The target is the molybdopterin synthase sulfur carrier subunit from Advenella.

Target sequence (residues carry no prefix): MTCARQRIKALLLKTPDLNINRVARVENGVVINILYFARIAELTGKRTEQRALPAPVTVNAWLAQLHETYPALKDIGVLKVAVNKKHVQADTLIHDRDEVAIFEPVTGG

Starting antibody Fv (heavy chain H: and light chain L:, each numbered sequentially): VH: QVQLKESGPGLVAPSQSLSITCTVSGFSLTDYQVHWVRQPPGKGLEWLGVIYISGRTYYNSALMSRLSINRDNSKSQVFLKLNSLQTDDTAIYYCARDMRGGPFYFDYWGQGTLVTVSA VL: DIQMTQSPASLSASVGETVTITCRASENIFLELAWYQHKQGKSPQLLVYNAYFLAEGVPSRFSGSGSGTQFSLKINSLQPEDFGSYYCQHAYNQLLTFGGGTKLEIK

Computed backbone of the complex, before any changes:
């Protein structure tokens, strides 16, 4: 009982906001949860977003795709990225169910 | 429960302005952005524009000279205004909520309001 | 602006058949595509988002596929309630456009 209950909770936490009636999934695809802070939330129109990708991508490849989706982000300098609350290198892979936080670059520092 | 409801004038004369109010419930306009979409009789869906949670707006380029979108967060209302009406502005007008599961997908829609532009 | 070309413009099929509707984007839109069903006299309903995911309450006989510039909506075992119009919609570049629509009629 404890093992099964813990597996159910883990599945719910790993797939937030996903529709339980979903019947199609991209093979090797990933779903990531994105957090937008400060002016980034203003320029994307959202504080959070869930995105589906056909395969894992590097942070650098993801940022390029993000700029194509939201060209207004060009008004902000180099975006900073944290994956699962840790700052990462540009070539780090983003995996299924990762939390990806997007920040403004620090100024004056 | 999430609901959106459009309230508009029904019949409007050409050259006048159209004003439609979208009243929302079950969510806050500080959390979700709202879009406007219309469907002229016998034609497909046409996106009109969006107001972001920040209050920033973007419009369909074909209509942007005549179109404005505003809101009042305290009243849970979004407003559409379309100036210099022509008969081909006759359509069912919808407001729709932008979901969090993608960049711009509409998970909840109002029932729509028919606006007829006729002399 | 990104153009969306939807085909076919109309389609007739019998209950129980499987149908496929396609949508082509003029530029790469990755997975940023949704499908809507619109029955006359009703509001549009979201069927599929991010090209692949079913919206809440949508029957499993609906499925989406594709990426980049080519996308499809498939309806297995067509039911009487499935006739109506279907629209693809891109969600890319902070602007959006609906496809021209596909009218699905039952023979």
């Amino acid at each position: 009982m404890t093992c099964a209950r813990q597996r159910i909770k883990a599945l719910l936490l790993k797939t937030p906001d996903l529709n339980i009636n979903r019947v199609a999934r991209v093979e090797n695809g990933v779903v990531i949860n994105i957090l937008y802070f400060a002016r980034i939330a203003e320029l994307t129109g959202k504080r959070t977003e869930q995105r589906a990708l056909p395969a894992p991508v590097t942070v650098n490849a993801w940022l390029a795709q993000l700029h194509e989706t939201y060209p207004a982000l060009k008004d902000i300098g180099v975006l900073k990225v944290a994956v699962n609350k840790k700052h990462v290198q540009a070539d780090t892979l983003i995996h299924d169910r990762d939390e990806v936080a997007i920040f403004e670059p620090v100024t004056g520092g | 429960q999430v609901q959106l409801k459009e309230s508009g004038p029904g019949l409007v004369a050409p050259s006048q302005s159209l004003s439609i109010t979208c009243t929302v419930s079950g969510f806050s306009l500080t959390d979700y952005q709202v879009h406007w979409v219309r469907q002229p009789p016998g034609k497909g869906l046409e996106w009109l524009g969006v107001i972001y949670i920040s209050g920033r707006t973007y419009y369909n380029s074909a209509l942007m000279s005549r179109l404005s979108i505003n809101r009042d967060n305290s009243k849970s209302q979004v407003f559409l205004k379309l100036n210099s009406l022509q008969t081909d502005d006759t359509a069912i007008y919808y407001c729709a909520r932008d979901m969090r599961g993608g960049p711009f997908y509409f998970d909840y829609w109002g029932q729509g309001t028919l606006v007829t532009v006729s002399a | 602006d990104i153009q969306m070309t939807q085909s076919p413009a109309s389609l007739s099929a019998s209950v129980g058949e499987t149908v496929t509707i396609t949508c082509r984007a003029s530029e790469n839109i990755f997975l940023e595509l949704a499908w809507y069903q619109h029955k006359q006299g009703k509001s549009p309903q979201l069927l599929v988002y991010n090209a692949y995911f079913l919206a809440e309450g949508v029957p499993s006989r609906f499925s989406g596929s594709g990426s980049g510039t080519q996308f499809s909506l498939k309806i297995n075992s067509l039911q009487p309630e499935d006739f109506g119009s279907y629209y693809c919609q891109h969600a890319y570049n902070q602007l959006l456009t609906f496809g021209g629509g596909t009218k699905l009629e039952i023979k």

Every structure and binding outcome here is computed, not measured.

## Trial 1

What does H:I53→Y + H:G101→D do to the starting design?

Prediction: Computed binding goes up, and this becomes the baseline, the best design so far. In CDR-H2, isoleucine rests against G45 alone. Tyrosine spreads across A41, G45, K46 and R47 and hydrogen-bonds to the A41 backbone, while H:D101 only grazes the target. The larger ring plausibly drives the gain, though neither substitution is tested alone.

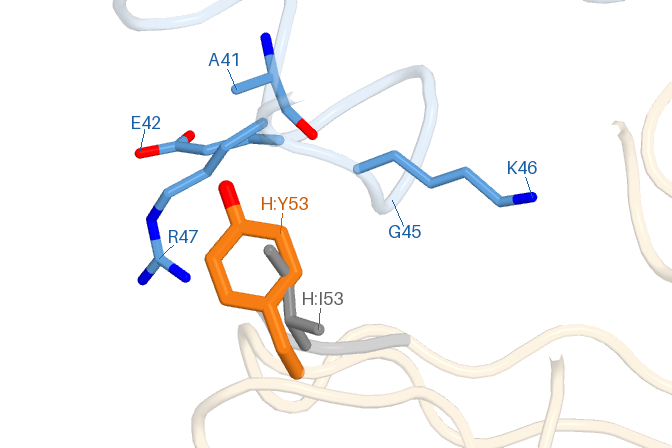
H:I53→Y near A41 and G45 to R47, with the old side chain gray, the new one orange and target residues blue. Only one of the repeated predictions is pictured each time, with dashes for its possible hydrogen bonds; the text counts only contacts that most of the models share.

## Trial 2

How does L:A91→T + L:Y92→F + L:N93→T in CDR-L3 fare?

Prediction: The variant is a better predicted binder and becomes the baseline. L:F92 keeps the tyrosine's contact with E68, adds Q65 and hydrogen-bonds through its backbone to T69. Both threonines make only light contact, and L:N93's contact with P71 is gone. The loop may sit better against this target helix.

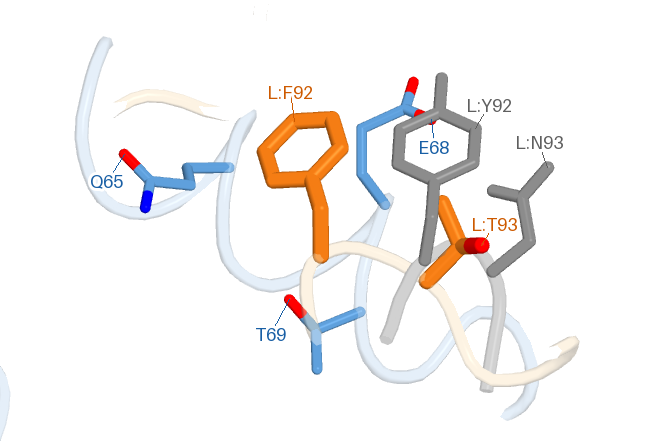
L:Y92→F and L:N93→T beside Q65, E68 and T69.

## Trial 3

What follows from H:P103→R + L:T91→P?

Prediction: Predicted binding is far weaker, so the baseline stays. No reliable complex emerges, which leaves the cause uncertain. H:P103 in CDR-H3 lies against R51 and T69, where arginine would bring bulk and a like charge. Proline at L:91 could also distort CDR-L3.

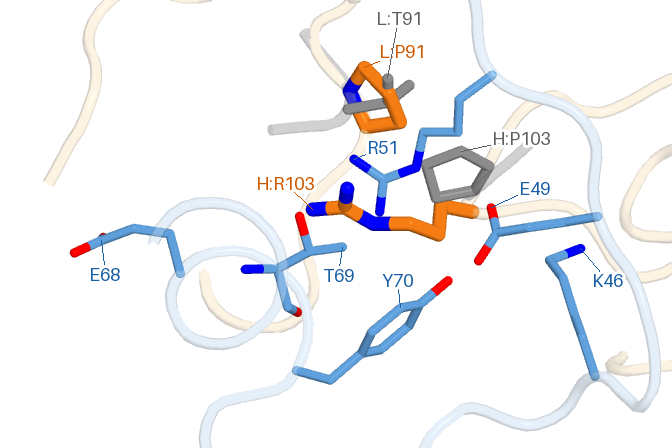
H:P103→R and L:T91→P overlaid on the baseline pose near R51 and T69.

## Trial 4

What is the effect of H:D31→N + H:Y52→N + L:L31→D?

Prediction: The variant is predicted to bind much worse and is dropped. It has no dependable placement. In the baseline, H:D31 forms a salt bridge with R47, H:Y52 covers L43 to G45, and L:L31 meets A52, L53 and P54. Losing the charge, the ring or the nonpolar contact could each matter.

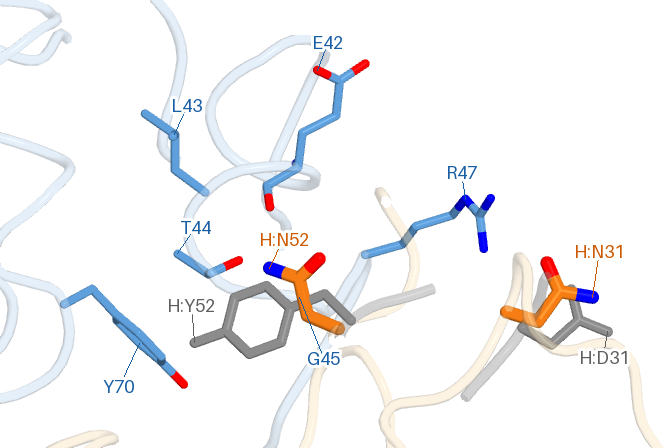
H:Y52→N and H:D31→N overlaid on the baseline pose near L43 to G45 and R47.

## Trial 5

Does H:Y58→H + L:Y52→Q change anything?

Prediction: Computed binding is essentially unchanged, and the baseline stays. H:Y58 only skims L43 and A72, and histidine makes no lasting contact. In CDR-L2, glutamine trades the ring's contact with V26 for light touches on R22 and A52. Neither tyrosine seems essential at this stage.

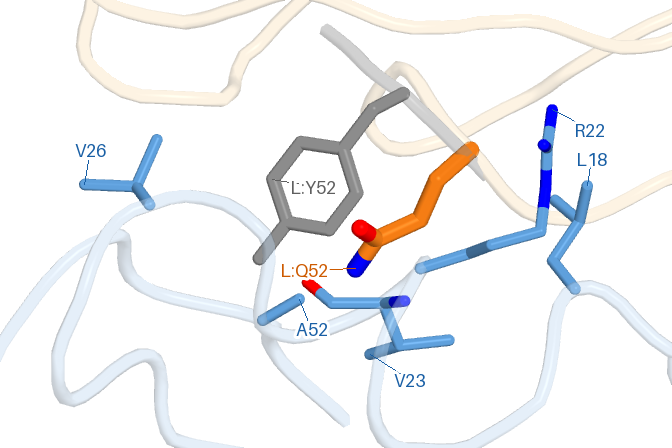
L:Y52→Q near R22, V26 and A52.

## Trial 6

Where does H:T30→S + H:P103→L lead?

Prediction: Computed binding falls steeply, with no trustworthy complex, and the pair is discarded. H:T30 is marginal to the interface, just reaching R47. Suspicion therefore falls on H:103, where uncharged leucine now accompanies a loss, as arginine did. Proline's compact ring may be needed to shape the loop against R51 and T69.

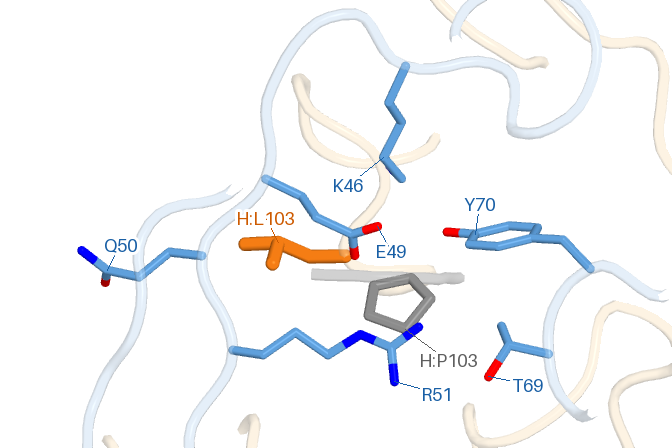
H:P103→L overlaid on the baseline pose near R51 and T69.

## Trial 7

What comes of H:R100→H + L:F92→Q?

Prediction: Predicted binding is stronger, giving a new baseline. Histidine brushes the same residues as arginine, K46 and T48 to Q50. Glutamine replaces the ring's packing with hydrogen bonds to Q65 and E68, while its backbone engages T69. An amide, able to both donate and accept, seems suited to this polar helix face.

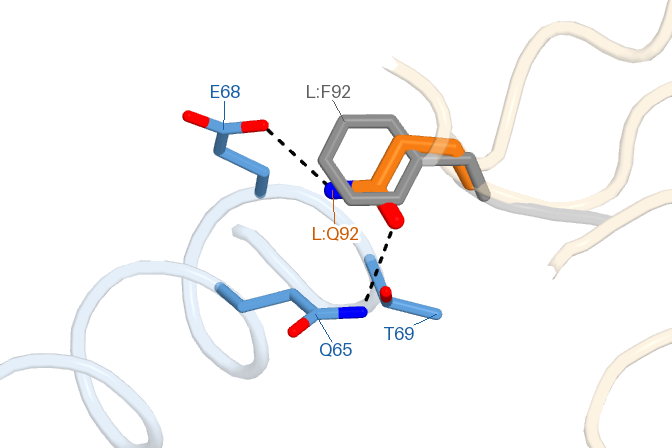
L:F92→Q beside Q65, E68 and T69.

## Trial 8

How does the design respond to H:Q33→L + H:Y53→I?

Prediction: It is a much poorer predicted binder, and the baseline stands. Both original residues lie against G45, with the tyrosine also covering A41 and R47. The antibody now settles differently: leucine just reaches R47, and isoleucine has no stable partner. Together they appear to give up the hold on the G45 loop.

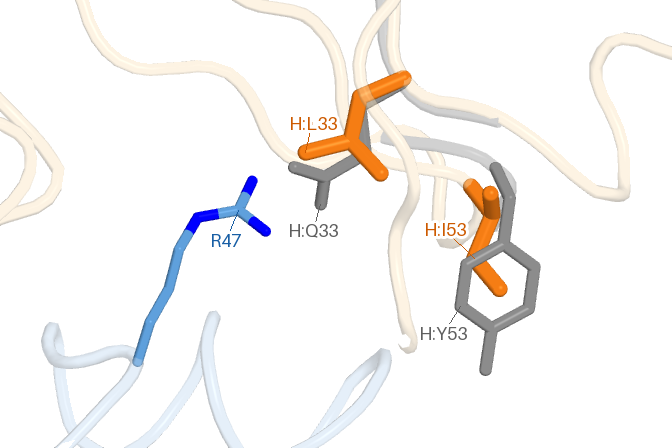
H:Y53→I and H:Q33→L near R47, with the old binder overlaid on the new pose.

## Trial 9

What happens with H:R56→W + L:L31→I?

Prediction: Predicted binding weakens greatly, so neither is kept. The complex cannot be modelled reliably. H:R56 lies along L43, where a rigid tryptophan may not fit. Isoleucine branches closer to the backbone than leucine and could sit poorly on A52 to P54.

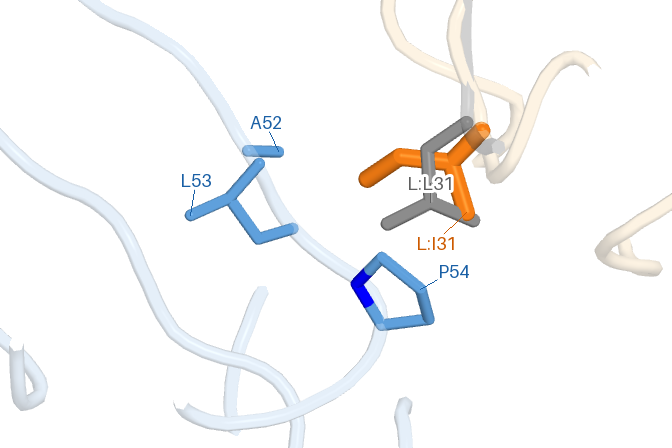
L:L31→I overlaid on the baseline pose near A52, L53 and P54.

## Trial 10

What does H:Y58→Q + H:H100→R + L:E32→N bring?

Prediction: The variant is predicted to bind better and becomes the baseline. H:Q58 makes no lasting contact, the restored H:R100 remains peripheral, and L:N32 gives up glutamate's salt bridge with R51. These changes do not explain the gain. Adjustments elsewhere may contribute: H:R56 hydrogen-bonds to the L43 backbone, L:F30 meets P54 and L:Y52 reaches V23, although L:Q92 loses its bond to Q65.

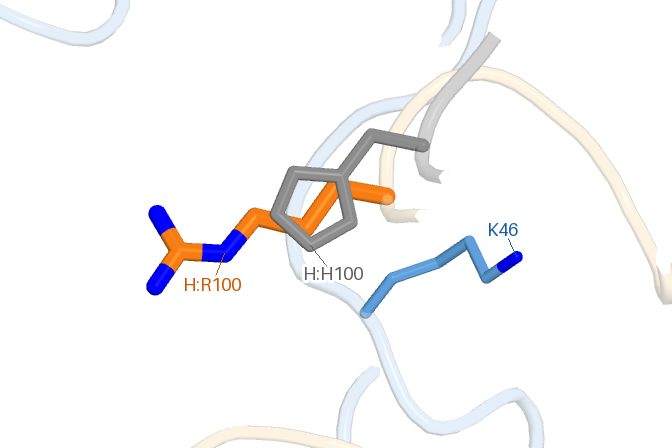
H:H100→R near K46.

## Trial 11

How does H:Y53→L + L:T93→M compare?

Prediction: Computed binding goes down sharply, and the baseline is retained. Leucine keeps G45 but loses the tyrosine's contacts with A41 and E42, including the hydrogen bond to the A41 backbone. Methionine rests more fully on E68 than threonine does. Alongside trials 1 and 8, this suggests that aliphatic side chains cannot match tyrosine's reach and hydroxyl at H:53.

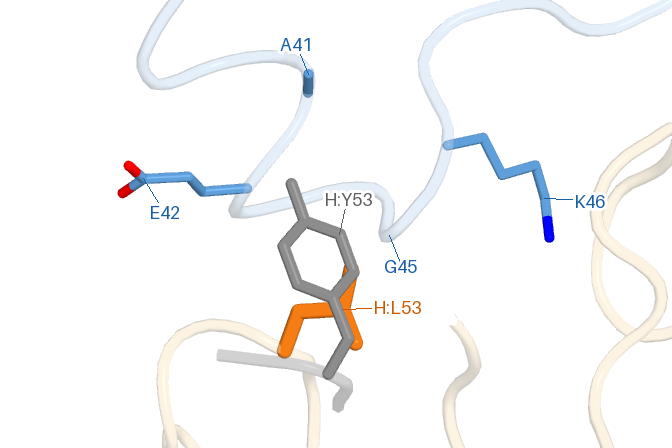
H:Y53→L near A41, E42, G45 and K46.

## Trial 12

What results from L:L31→D + L:N32→D + L:Y52→F?

Prediction: The variant is a far poorer predicted binder, lacks a credible placement and is set aside. As in trial 4, aspartate puts a charge where leucine meets nonpolar A52 to P54, a likely cost. The added charge near R51 and the hydroxyl removed near R22, V23 and V26 cannot be judged separately.

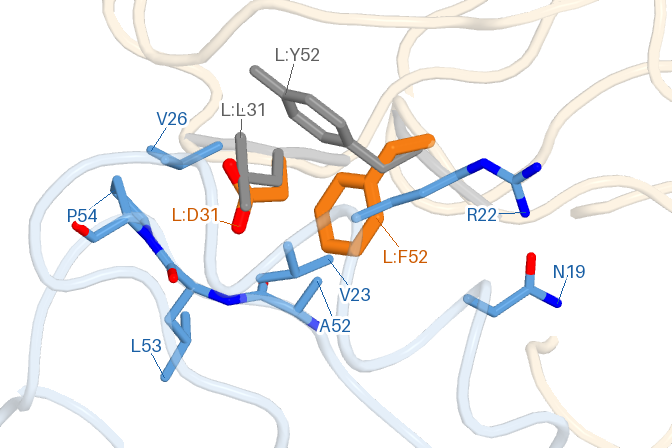
L:Y52→F and L:L31→D overlaid on the baseline pose near R22, V23, V26 and A52 to P54.

## Trial 13

What does L:N50→S + L:Y52→T do in CDR-L2?

Prediction: Predicted binding is weaker, so the baseline holds. Serine loses asparagine's hydrogen bond to the Q50 backbone and hardly reaches A52. Threonine only skims A24 and V26, whereas tyrosine covers R22, V23 and V26. L:L54 also loses N19 and R22, so the shorter side chains may loosen the whole loop.

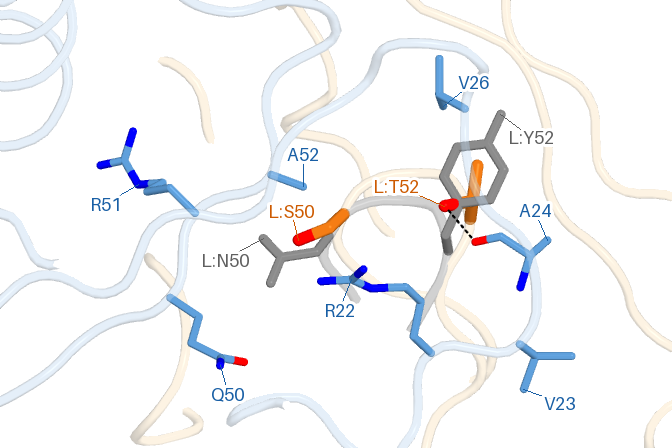
L:Y52→T and L:N50→S near R22 to A24, V26 and Q50 to A52.

## Trial 14

How does H:S54→T + H:G102→V + L:Y52→E turn out?

Prediction: The variant is predicted to bind far worse and is not kept. No convincing complex forms in the model. H:S54 only grazes E42, but the H:G102 backbone hydrogen-bonds to K46, and valine could crowd that approach. Glutamate at L:52 would also bring charge to V23 and V26.

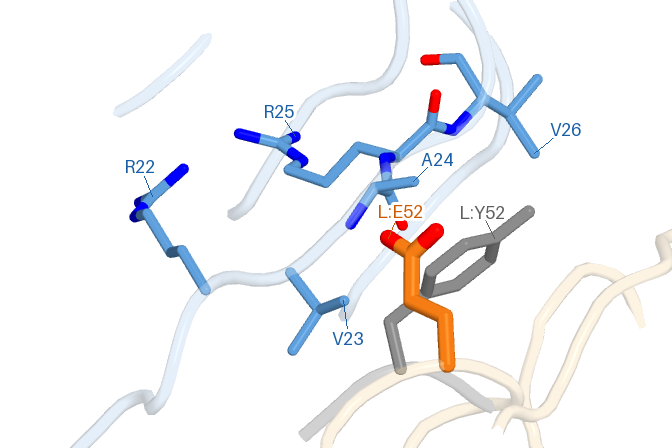
L:Y52→E overlaid on the baseline pose near R22 to V26.

## Trial 15

What is the outcome of L:F53→Y + L:L54→Q?

Prediction: Computed binding drops a long way, and the baseline remains. The antibody moves on the target. Tyrosine keeps V31 but loses phenylalanine's contacts with N19 and V23, while glutamine keeps R22 but loses the backbone hydrogen bond to N19. Added polarity may unsettle this partly nonpolar patch, despite new hydrogen bonds to R51 elsewhere.

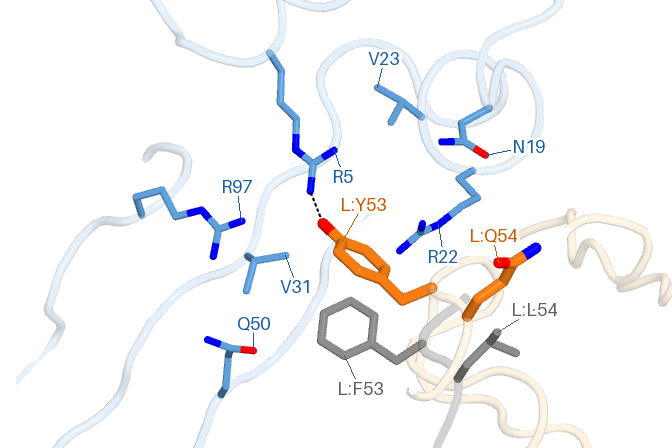
L:F53→Y and L:L54→Q near N19, R22, V23 and V31.

## What the predictions favor

The best design comes from trial 10 and is predicted to bind far better than the start, with a confidently modelled interface. It carries H:I53→Y + H:Y58→Q + H:G101→D + L:E32→N + L:A91→T + L:Y92→Q + L:N93→T.

Final sequence: VH: QVQLKESGPGLVAPSQSLSITCTVSGFSLTDYQVHWVRQPPGKGLEWLGVIYYSGRTQYNSALMSRLSINRDNSKSQVFLKLNSLQTDDTAIYYCARDMRDGPFYFDYWGQGTLVTVSA VL: DIQMTQSPASLSASVGETVTITCRASENIFLNLAWYQHKQGKSPQLLVYNAYFLAEGVPSRFSGSGSGTQFSLKINSLQPEDFGSYYCQHTQTQLLTFGGGTKLEIK

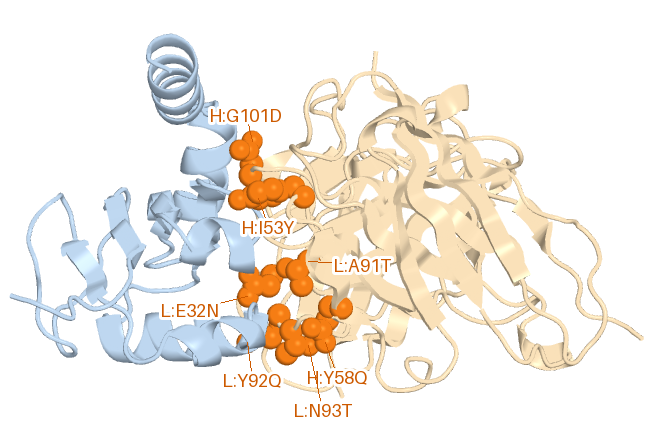
The final complex, with the target pale blue, the binder pale orange and side chains that differ from the start as orange spheres.

Because the substitutions come in groups, preferences at single positions are inferences. Around A41 to G45, the predictions favor tyrosines at H:52 and H:53, with H:Y53, H:Q33 and H:R56 hydrogen-bonding to the target backbone. K46 pairs with the acidic H:D98 and the CDR-H3 backbone. That loop seems to need a compact H:G102 and H:P103, while H:F104 covers T69 and Y70.

On the light chain, the predictions favor leucine at L:31 against A52 to P54, nonpolar L:F53 against V23 and V31, and L:Y52 and L:L54 beside R22. Amides suit the polar partners, with L:N50 at the Q50 backbone and L:Q92 at E68. H:58 and H:100 appear tolerant, and the salt bridge to R51 is dispensable.

The changes to avoid are aliphatic residues at H:53, bulk at H:102 or H:103, charge or altered branching at L:31, and shortening L:50 and L:52 or making L:53 and L:54 more polar.